The binder covers a largely helical surface of a CBM21 domain-containing protein from Bdelloidea, where exposed leucines and isoleucines form a hydrophobic stripe bordered by charged and polar side chains. It is a 63-residue minibinder, and it starts with its first and third helices laid along this stripe.

Target sequence: MTPPDQSANSLIQECIRNKLEQLCVVKTQLNLLSISPCRFDLSNFFKRSSSSASFNASKKLTNQYYLVSKYFTYKTNMIPLIYEQQVMLECLYTKDSIAYGTVRVHNRAYEKRVFARISENDWKTFEDIYGLHSMNYPNDNTDAFTFGLHLKTYDDNTKVPKQINFAICLQINNQELWDNNLGWNYILDILER

Starting binder: GKEELAKELKEIREESPSDEAFSSIPSVKRLLPNVSEEEAKEIVKLHRIQIKLFDEIDELLKQ

Folding the sequences together gives this model.
């Protein structure tokens, strides 16, 4: 009569799996609500007490400069736009010298890479900052990726740029798809305290 | 088995805010200053559902 014990255990495991799925849905809904103001403060939450996170050496310098995102506007009906263009900067939040971006993508393939291409000098040079997968949204078949843009430390000999321009790239199925803000790019202002 | 499910729960719990962080509308607004009052209410509601699900799974794992 071994099957009754394994059958009961199997039913318990199935119940747990169903509750884990419900938990993922609730977590998805929480992330969607926090994306409007930006999920990135939550990433510090998730790891605040247990993380040996490396703090930026900015502790030795009060950062003279900070980032402002005054041109970015949140969209109220984002999912149709994400389906239309496949990749979209959904949230852009600044705090001090760091900008956090949430990128939403239509989930059309398992392997996806997301990065922000940034330039401080009118695209004479650029850097790519790769986003980390942060959330799956099964109800609308999208994923979110998050990236952090850290303002450089500028020495006294360097003229500090006034703006950072960036665009978002999704690499999927050997294609590159871009959100460049309808050709204008996204802009972060660098301001002095 | 149960050990794999417990590992999945632990990973989700570690990625979730602390119980106190989203326990009240003032706490939500302190951490997410740009949310609306209605969004803060929904965040608190969803956080409570999340805690309940954590507790229910913990109880099932003991069986």
């Amino acid at each position: 009569m071994t099957p009754p014990d394994q059958s009961a255990n199997s039913l318990i495991q199935e119940c747990i799996r169903n509750k884990l799925e419900q938990l993922c849905v609730v977590k998805t809904q929480l992330n969607l609500l926090s994306i409007s103001p930006c999920r990135f403060d939550l990433s510090n939450f998730f790891k605040r007490s247990s993380s040996s996170a490396s703090f930026n050496a900015s502790k030795k310098l009060t950062n003279q400069y900070y980032l402002v995102s005054k041109y970015f506007t949140y969209k109220t009906n984002m999912i149709p736009l994400i389906y239309e263009q496949q990749v979209m900067l959904e949230c852009l939040y600044t705090k001090d010298s760091i900008a956090y971006g949430t990128v939403r993508v239509h989930n059309r393939a398992y392997e996806k890479r997301v990065f922000a291409r940034i330039s401080e000098n009118d695209w004479k040079t650029f850097e790519d900052i790769y986003g980390l997968h942060s959330m799956n949204y099964p109800n609308d078949n999208t994923d979110a990726f998050t990236f952090g843009l850290h303002l450089k430390t500028y020495d006294d000999n360097t003229k500090v740029p006034k703006q950072i321009n960036f665009a978002i790239c999704l690499q999927i199925n050997n294609q590159e798809l871009w959100d460049n803000n309808l050709g204008w790019n996204y802009i972060l202002d660098i301001l002095e305290r | 088995g149960k050990e794999e499910l417990a590992k999945e729960l632990k990973e989700i719990r570690e990625e979730s805010p602390s119980d106190e962080a989203f326990s009240s509308i003032p706490s939500v607004k302190r951490l997410l200053p740009n949310v609306s009052e209605e969004e803060a209410k929904e965040i608190v509601k969803l956080h409570r559902i999340q805690i309940k699900l954590f507790d229910e799974i913990d109880e099932l794992l003991k069986q």

All structures and outcomes here are predictions of how well the interface forms, and none has been tested by experiment. Each step introduces mutations into the binder and compares the result with the running best, which at first is the starting design.

The first step, L31F in helix 2, is predicted to be harmless but brings no gain. Neither leucine nor phenylalanine keeps a steady contact with the target, so the larger ring appears to have nothing to pack against. The mutation is not kept.

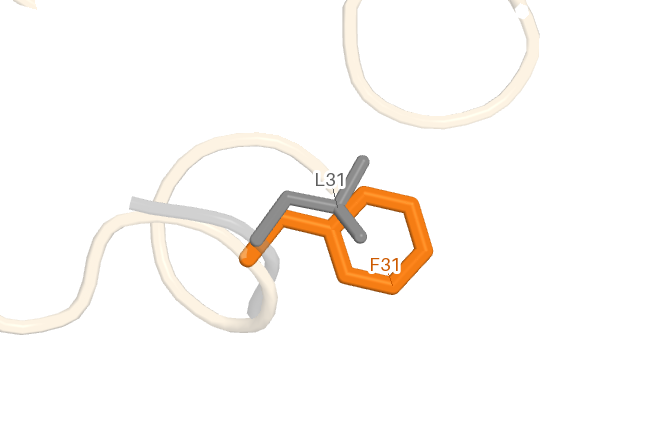
L31F with no target residue near enough to draw, in close-up colours of gray for the old side chain, orange for the new and blue for the target. Dashes in these pictures mark polar contacts in a single prediction; the text follows the consensus of the predictions, so the two can differ.

Together, L9M, E15Q, S16N and L53N are predicted to weaken binding greatly, and the variant has no reliable pose. In the starting design, L9 rests on target L20, E15 forms a salt bridge with target K27, and S16 makes no lasting contact. L53, in helix 3, sits against target K19, Q22 and L23. A polar amide is a plausible misfit in that packed site, although four simultaneous changes leave the cause open.

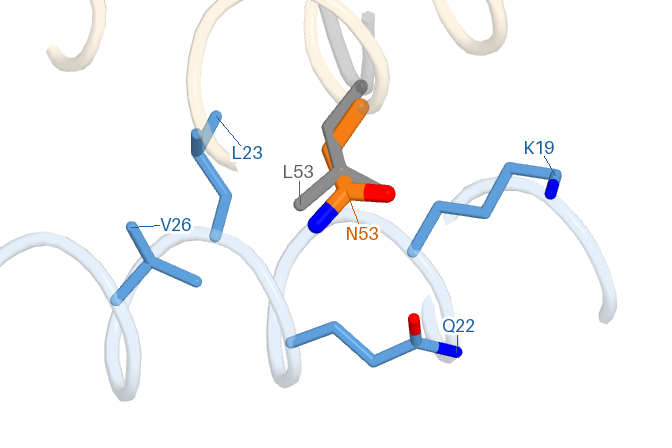
L53N beside target K19, Q22, L23 and V26.

The pair E15Q and L31F ranks about level with the starting design and is set aside. The binder shifts, F31 stays clear of the target, and the neutral Q15 only grazes target K27. The salt bridge therefore seems dispensable in this setting.

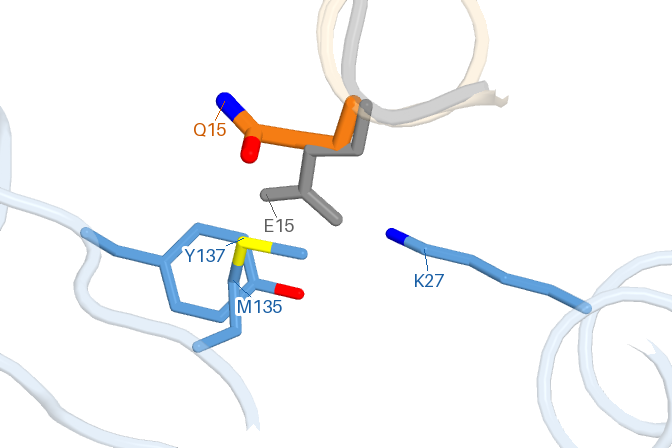
E15Q near target K27, M135 and Y137.

Combining E14L with E15Q is also computed to be neutral. L14 brushes target T73, while Q15 lies against target K27 and hydrogen-bonds to it. In a shifted pose, binder K2, P17 and L31 reach target Q13, Y74 and E90, respectively. The added contacts bring no advantage, and the running best is unchanged.

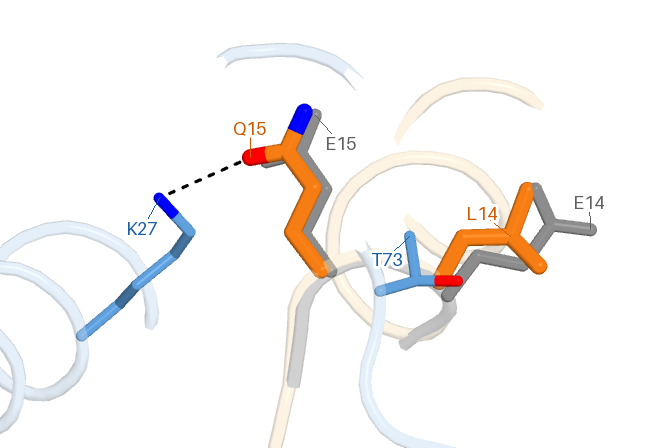
E14L and E15Q with target K27 and T73.

With L9M and L53F, the design is predicted to bind worse. Both replacements are hydrophobic, yet the binder no longer settles into a dependable position. The aromatic ring may fit poorly among target K19, Q22 and L23, or methionine may serve less well against target L20. This step cannot separate the two.

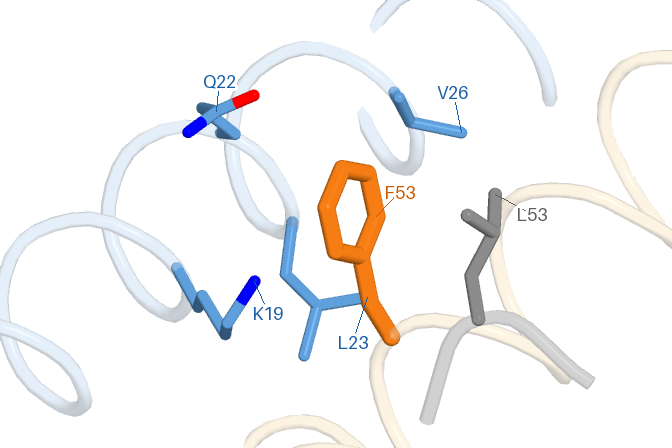
L53F among target K19, Q22, L23 and V26.

The set E8N, E42L, L46F and L60M ranks far lower. All four original residues touch the target stripe: E8 at L20, E42 at L33, L46 at V26, Q29 and L30, and L60 at C15, I16 and K19. Reshaping so much of the interface at once may spoil the fit, but the model's placement is too uncertain to show where.

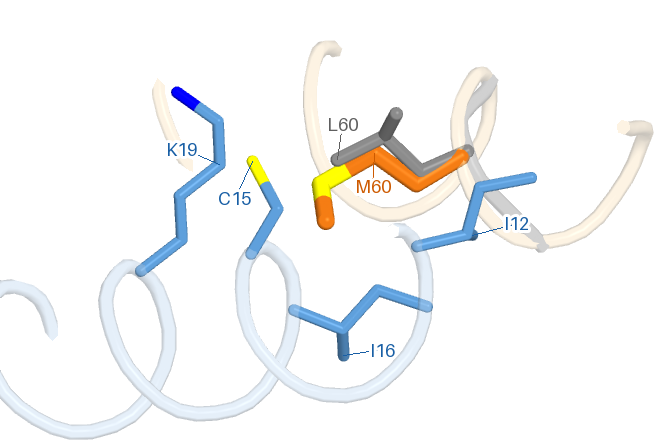
L60M next to target I12, C15, I16 and K19.

On its own, L53V is computed to be unfavorable, and it leaves the pose uncertain. Valine is still hydrophobic, but it is shorter than leucine and, being branched at the beta carbon, less suited to a helix. It probably cannot fill the space against target K19, Q22 and L23. With the phenylalanine and asparagine variants in mind, this suggests that shape matters here as well as hydrophobicity.

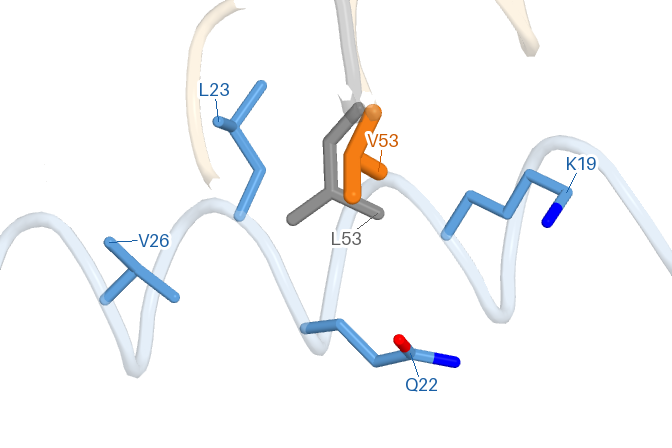
L53V facing target K19, Q22, L23 and V26.

E15F with L53N is predicted to be very harmful. The pair removes both the charge that meets target K27 and the leucine in the middle of the helix 3 interface, and no clear binding mode emerges. Since E15 has already tolerated glutamine, suspicion falls on N53, though F15 may contribute.

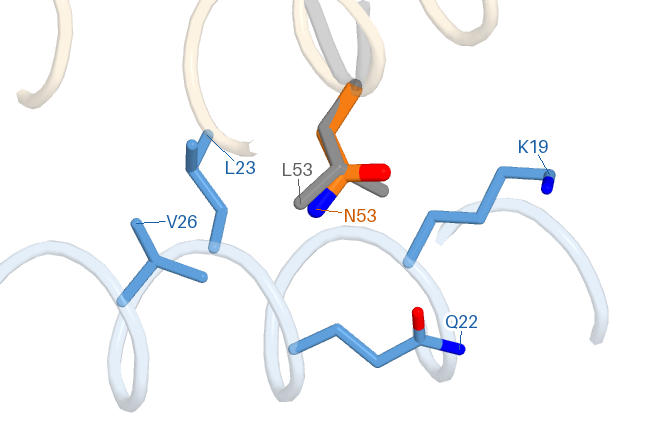
L53N shown against target K19, Q22, L23 and V26.

K2S and I43L together rank lower, again without a trustworthy pose. K2 only skims target N9 and Q13, whereas I43 packs against target L30 and L33. Leucine has the same volume as isoleucine but branches differently, which could disturb that packing. The serine's share of the loss is unknown.

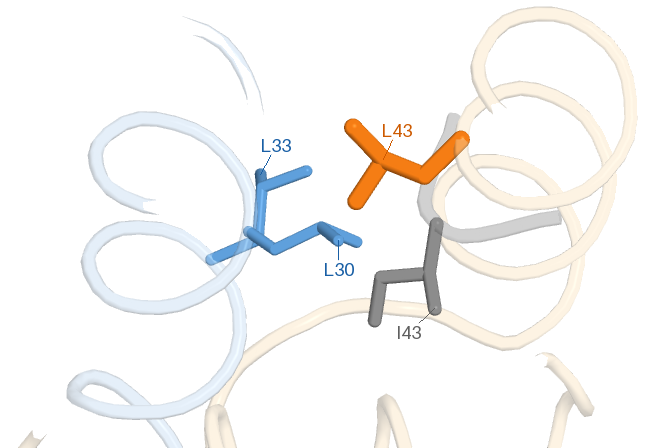
I43L alongside target L30 and L33.

The loop mutation A21V leaves predicted binding essentially unchanged. Neither side chain holds a contact with the target, although the binder moves and its N34 comes to rest on target R39. The starting design remains the running best.

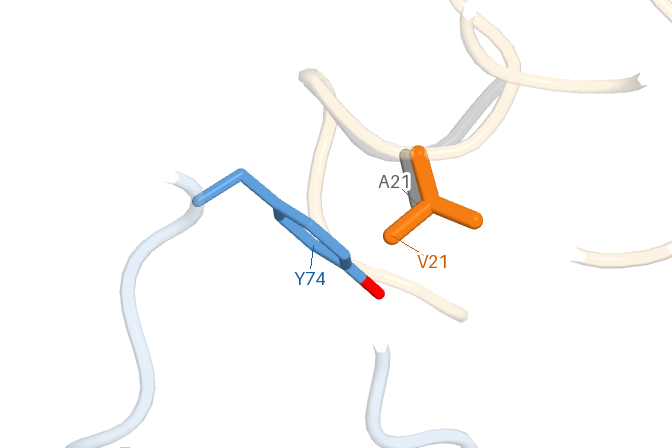
A21V in the vicinity of target Y74.

S16L, in the loop after helix 1, is predicted to strengthen binding and becomes the running best. Like the serine, the leucine has no stable target contact in this model, so its effect seems indirect, perhaps through the shape of the loop. As the pose shifts, binder E15 gains a salt bridge with target R104 but also nears the like-charged target D140. Binder L9 and I12 lose their packing against target L20 and L23, respectively. The contacts alone do not explain the net gain.

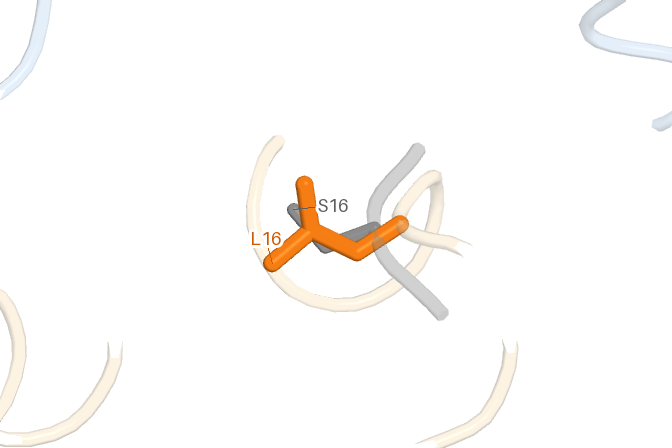
S16L, with no target residue close enough to be drawn.

On this new background, E4H, Q50L, L53N and E56Q are collectively computed to be unfavorable. E4 and Q50 have only glancing contacts to lose. L53, however, still packs against target K19, Q22 and L23, and E56 forms a salt bridge with that same lysine. Stripping target K19 of both a nonpolar neighbor and a countercharge could explain why the variant finds no convincing pose.

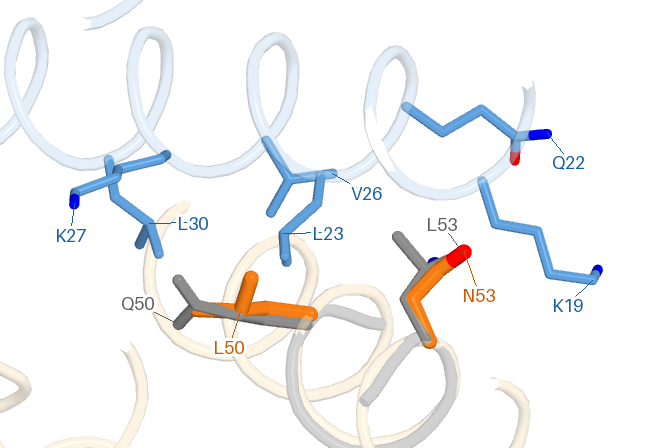
L53N and Q50L with target K19, Q22, L23, V26, K27 and L30.

L9S and E11K, both in helix 1, rank far higher and are carried forward. Their own contacts offer little explanation. L9 is by now only grazing target L20 and L23, and S9 just grazes L20. K11 approaches target R104, a pairing of like charges where E11 had no steady partner. The gains lie elsewhere on the helix: binder E4 hydrogen-bonds to target T76, L5 packs against target R17, and E8 against target Y74. The pair may let helix 1 seat better, but neither mutation can be credited alone.

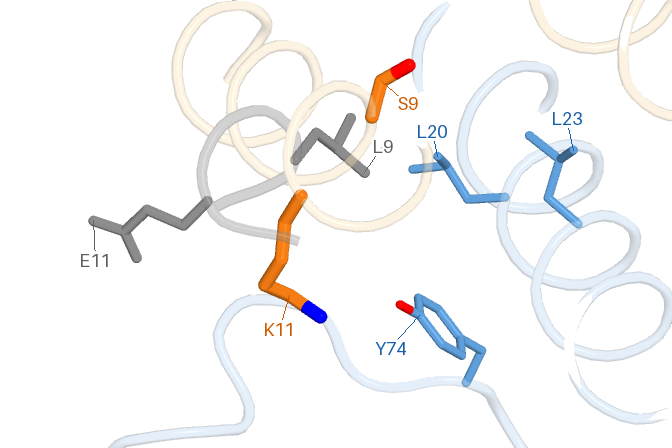
L9S and E11K, with target L20, L23 and Y74.

P17R with E39Q is predicted to bind much worse. In the running best, the loop proline lies on target L30 and N31, whereas the arginine only brushes target S34 and the stretch from H133 to N136. E39 packs against target L33 and hydrogen-bonds to the backbone of target R39, while Q39 bonds to the backbone of target P37 instead. The binder shifts, gaining contacts through F22 and V35 but losing E4's bond to target T76 and L5's packing on target Q13 and I16. That loosening of helix 1 probably outweighs the gains.

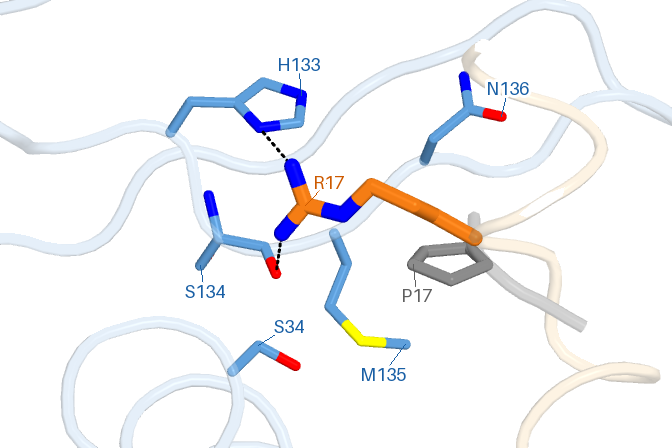
P17R near target S34, H133, S134, M135 and N136.

The single mutation Q50K in helix 3 is computed to be strongly unfavorable. Locally it looks useful, because lysine packs against target L23 where glutamine only skims L23 and V26. The pose changes, however, and binder E4 and E8 lose their hydrogen bonds to target T76 and Y74. The cost thus seems to fall on helix 1, well away from the mutation.

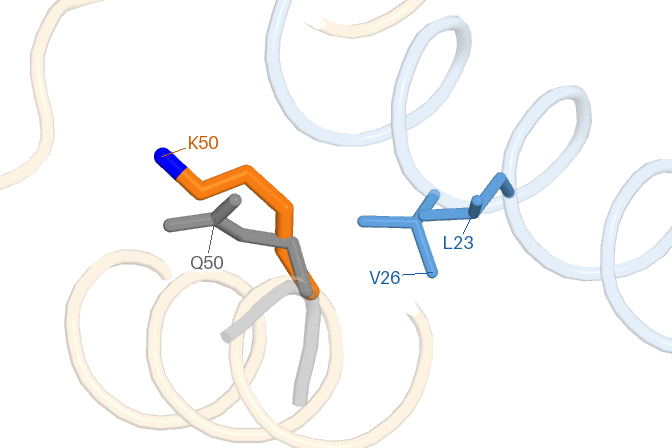
Q50K beside target L23 and V26.

E39R is predicted to weaken binding. The arginine still packs against target L33, reaches target P37, and trades the hydrogen bond to the backbone of target R39 for one to that of L33. Binder F22 and Q50 gain contacts, but binder I12 leaves target L20, and binder L16 and P17 leave target L30. Those losses may account for the decline, as may a positive charge placed near the target's own R39.

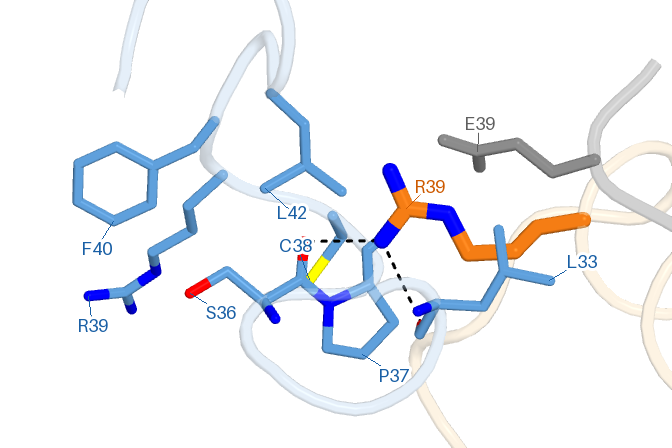
E39R with target L33, P37, C38 and R39.

L5F, I12L, R30K and Q50K are together predicted to be helpful, and all four enter the running best. F5 keeps the leucine's contacts with target Q13, I16 and R17 and extends to L20 and T76. Binder L12 spans target L20, L23 and K27, where the isoleucine reached only L20. Position 30 stays off the interface, and K50 again meets target L23. Binder F22 replaces L16 and P17 on target L30, and I57 leaves target I16. Since Q50K alone is predicted to be harmful, the broader packing of helix 1 is the likeliest source of the gain, though no variant isolates it.

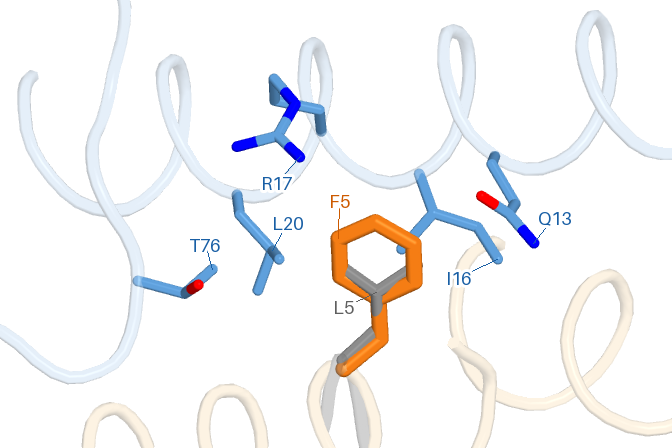
L5F against target Q13, I16, R17, L20 and T76.

Adding K50I and F54W ranks far lower. Isoleucine reaches target V26 as well as L23, and tryptophan keeps the phenylalanine's contact with target L23, but binder L12 loses target L20. Extra bulk around target L23 may crowd helix 1, although these small contact changes hardly explain so large a drop.

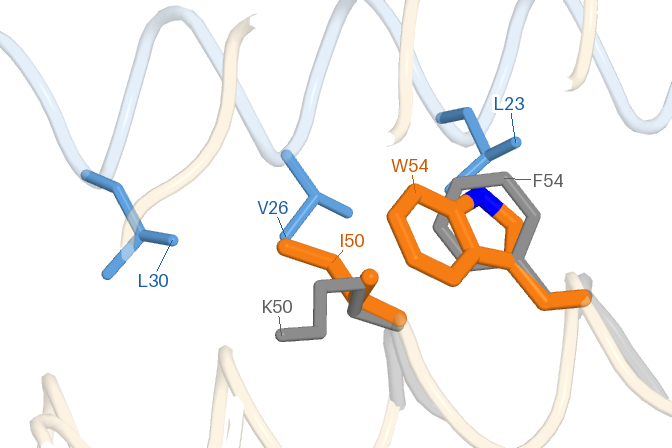
K50I and F54W around target L23, V26 and L30.

The best design overall therefore carries L5F, L9S, E11K, I12L, S16L, R30K and Q50K. It ranks far higher than the start, and its interface is predicted with confidence.

Final binder: GKEEFAKESKKLREELPSDEAFSSIPSVKKLLPNVSEEEAKEIVKLHRIKIKLFDEIDELLKQ

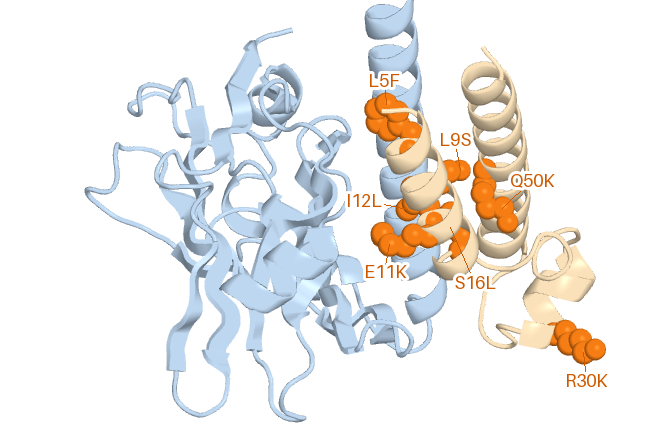
The final complex, with the target in pale blue, the binder in pale orange and the side chains that differ from the start as orange spheres.

For this target, the predictions favor continuous nonpolar cover of the stripe formed by its I16, L20, L23, V26, L30 and L33. Binder helix 3 supplies this through I43, L46, L53, F54, I57 and L60, with the clearest preference being for leucine at 53. On helix 1, the best design has an aromatic ring at 5 and leucine at 12. Leucine is also favored over serine at loop position 16.

Along the edges, the favored design uses glutamates: E4 and E8 hydrogen-bond to target T76 and Y74, E56 pairs with target K19, and E15 pairs with target K27 and R104, although glutamine is tolerated there in the starting design. The predictions argue against shortening L53 or making it polar, against arginine at 39, and against combining isoleucine at 50 with tryptophan at 54. They also disfavor changes that gain a local contact while loosening helix 1 from the target.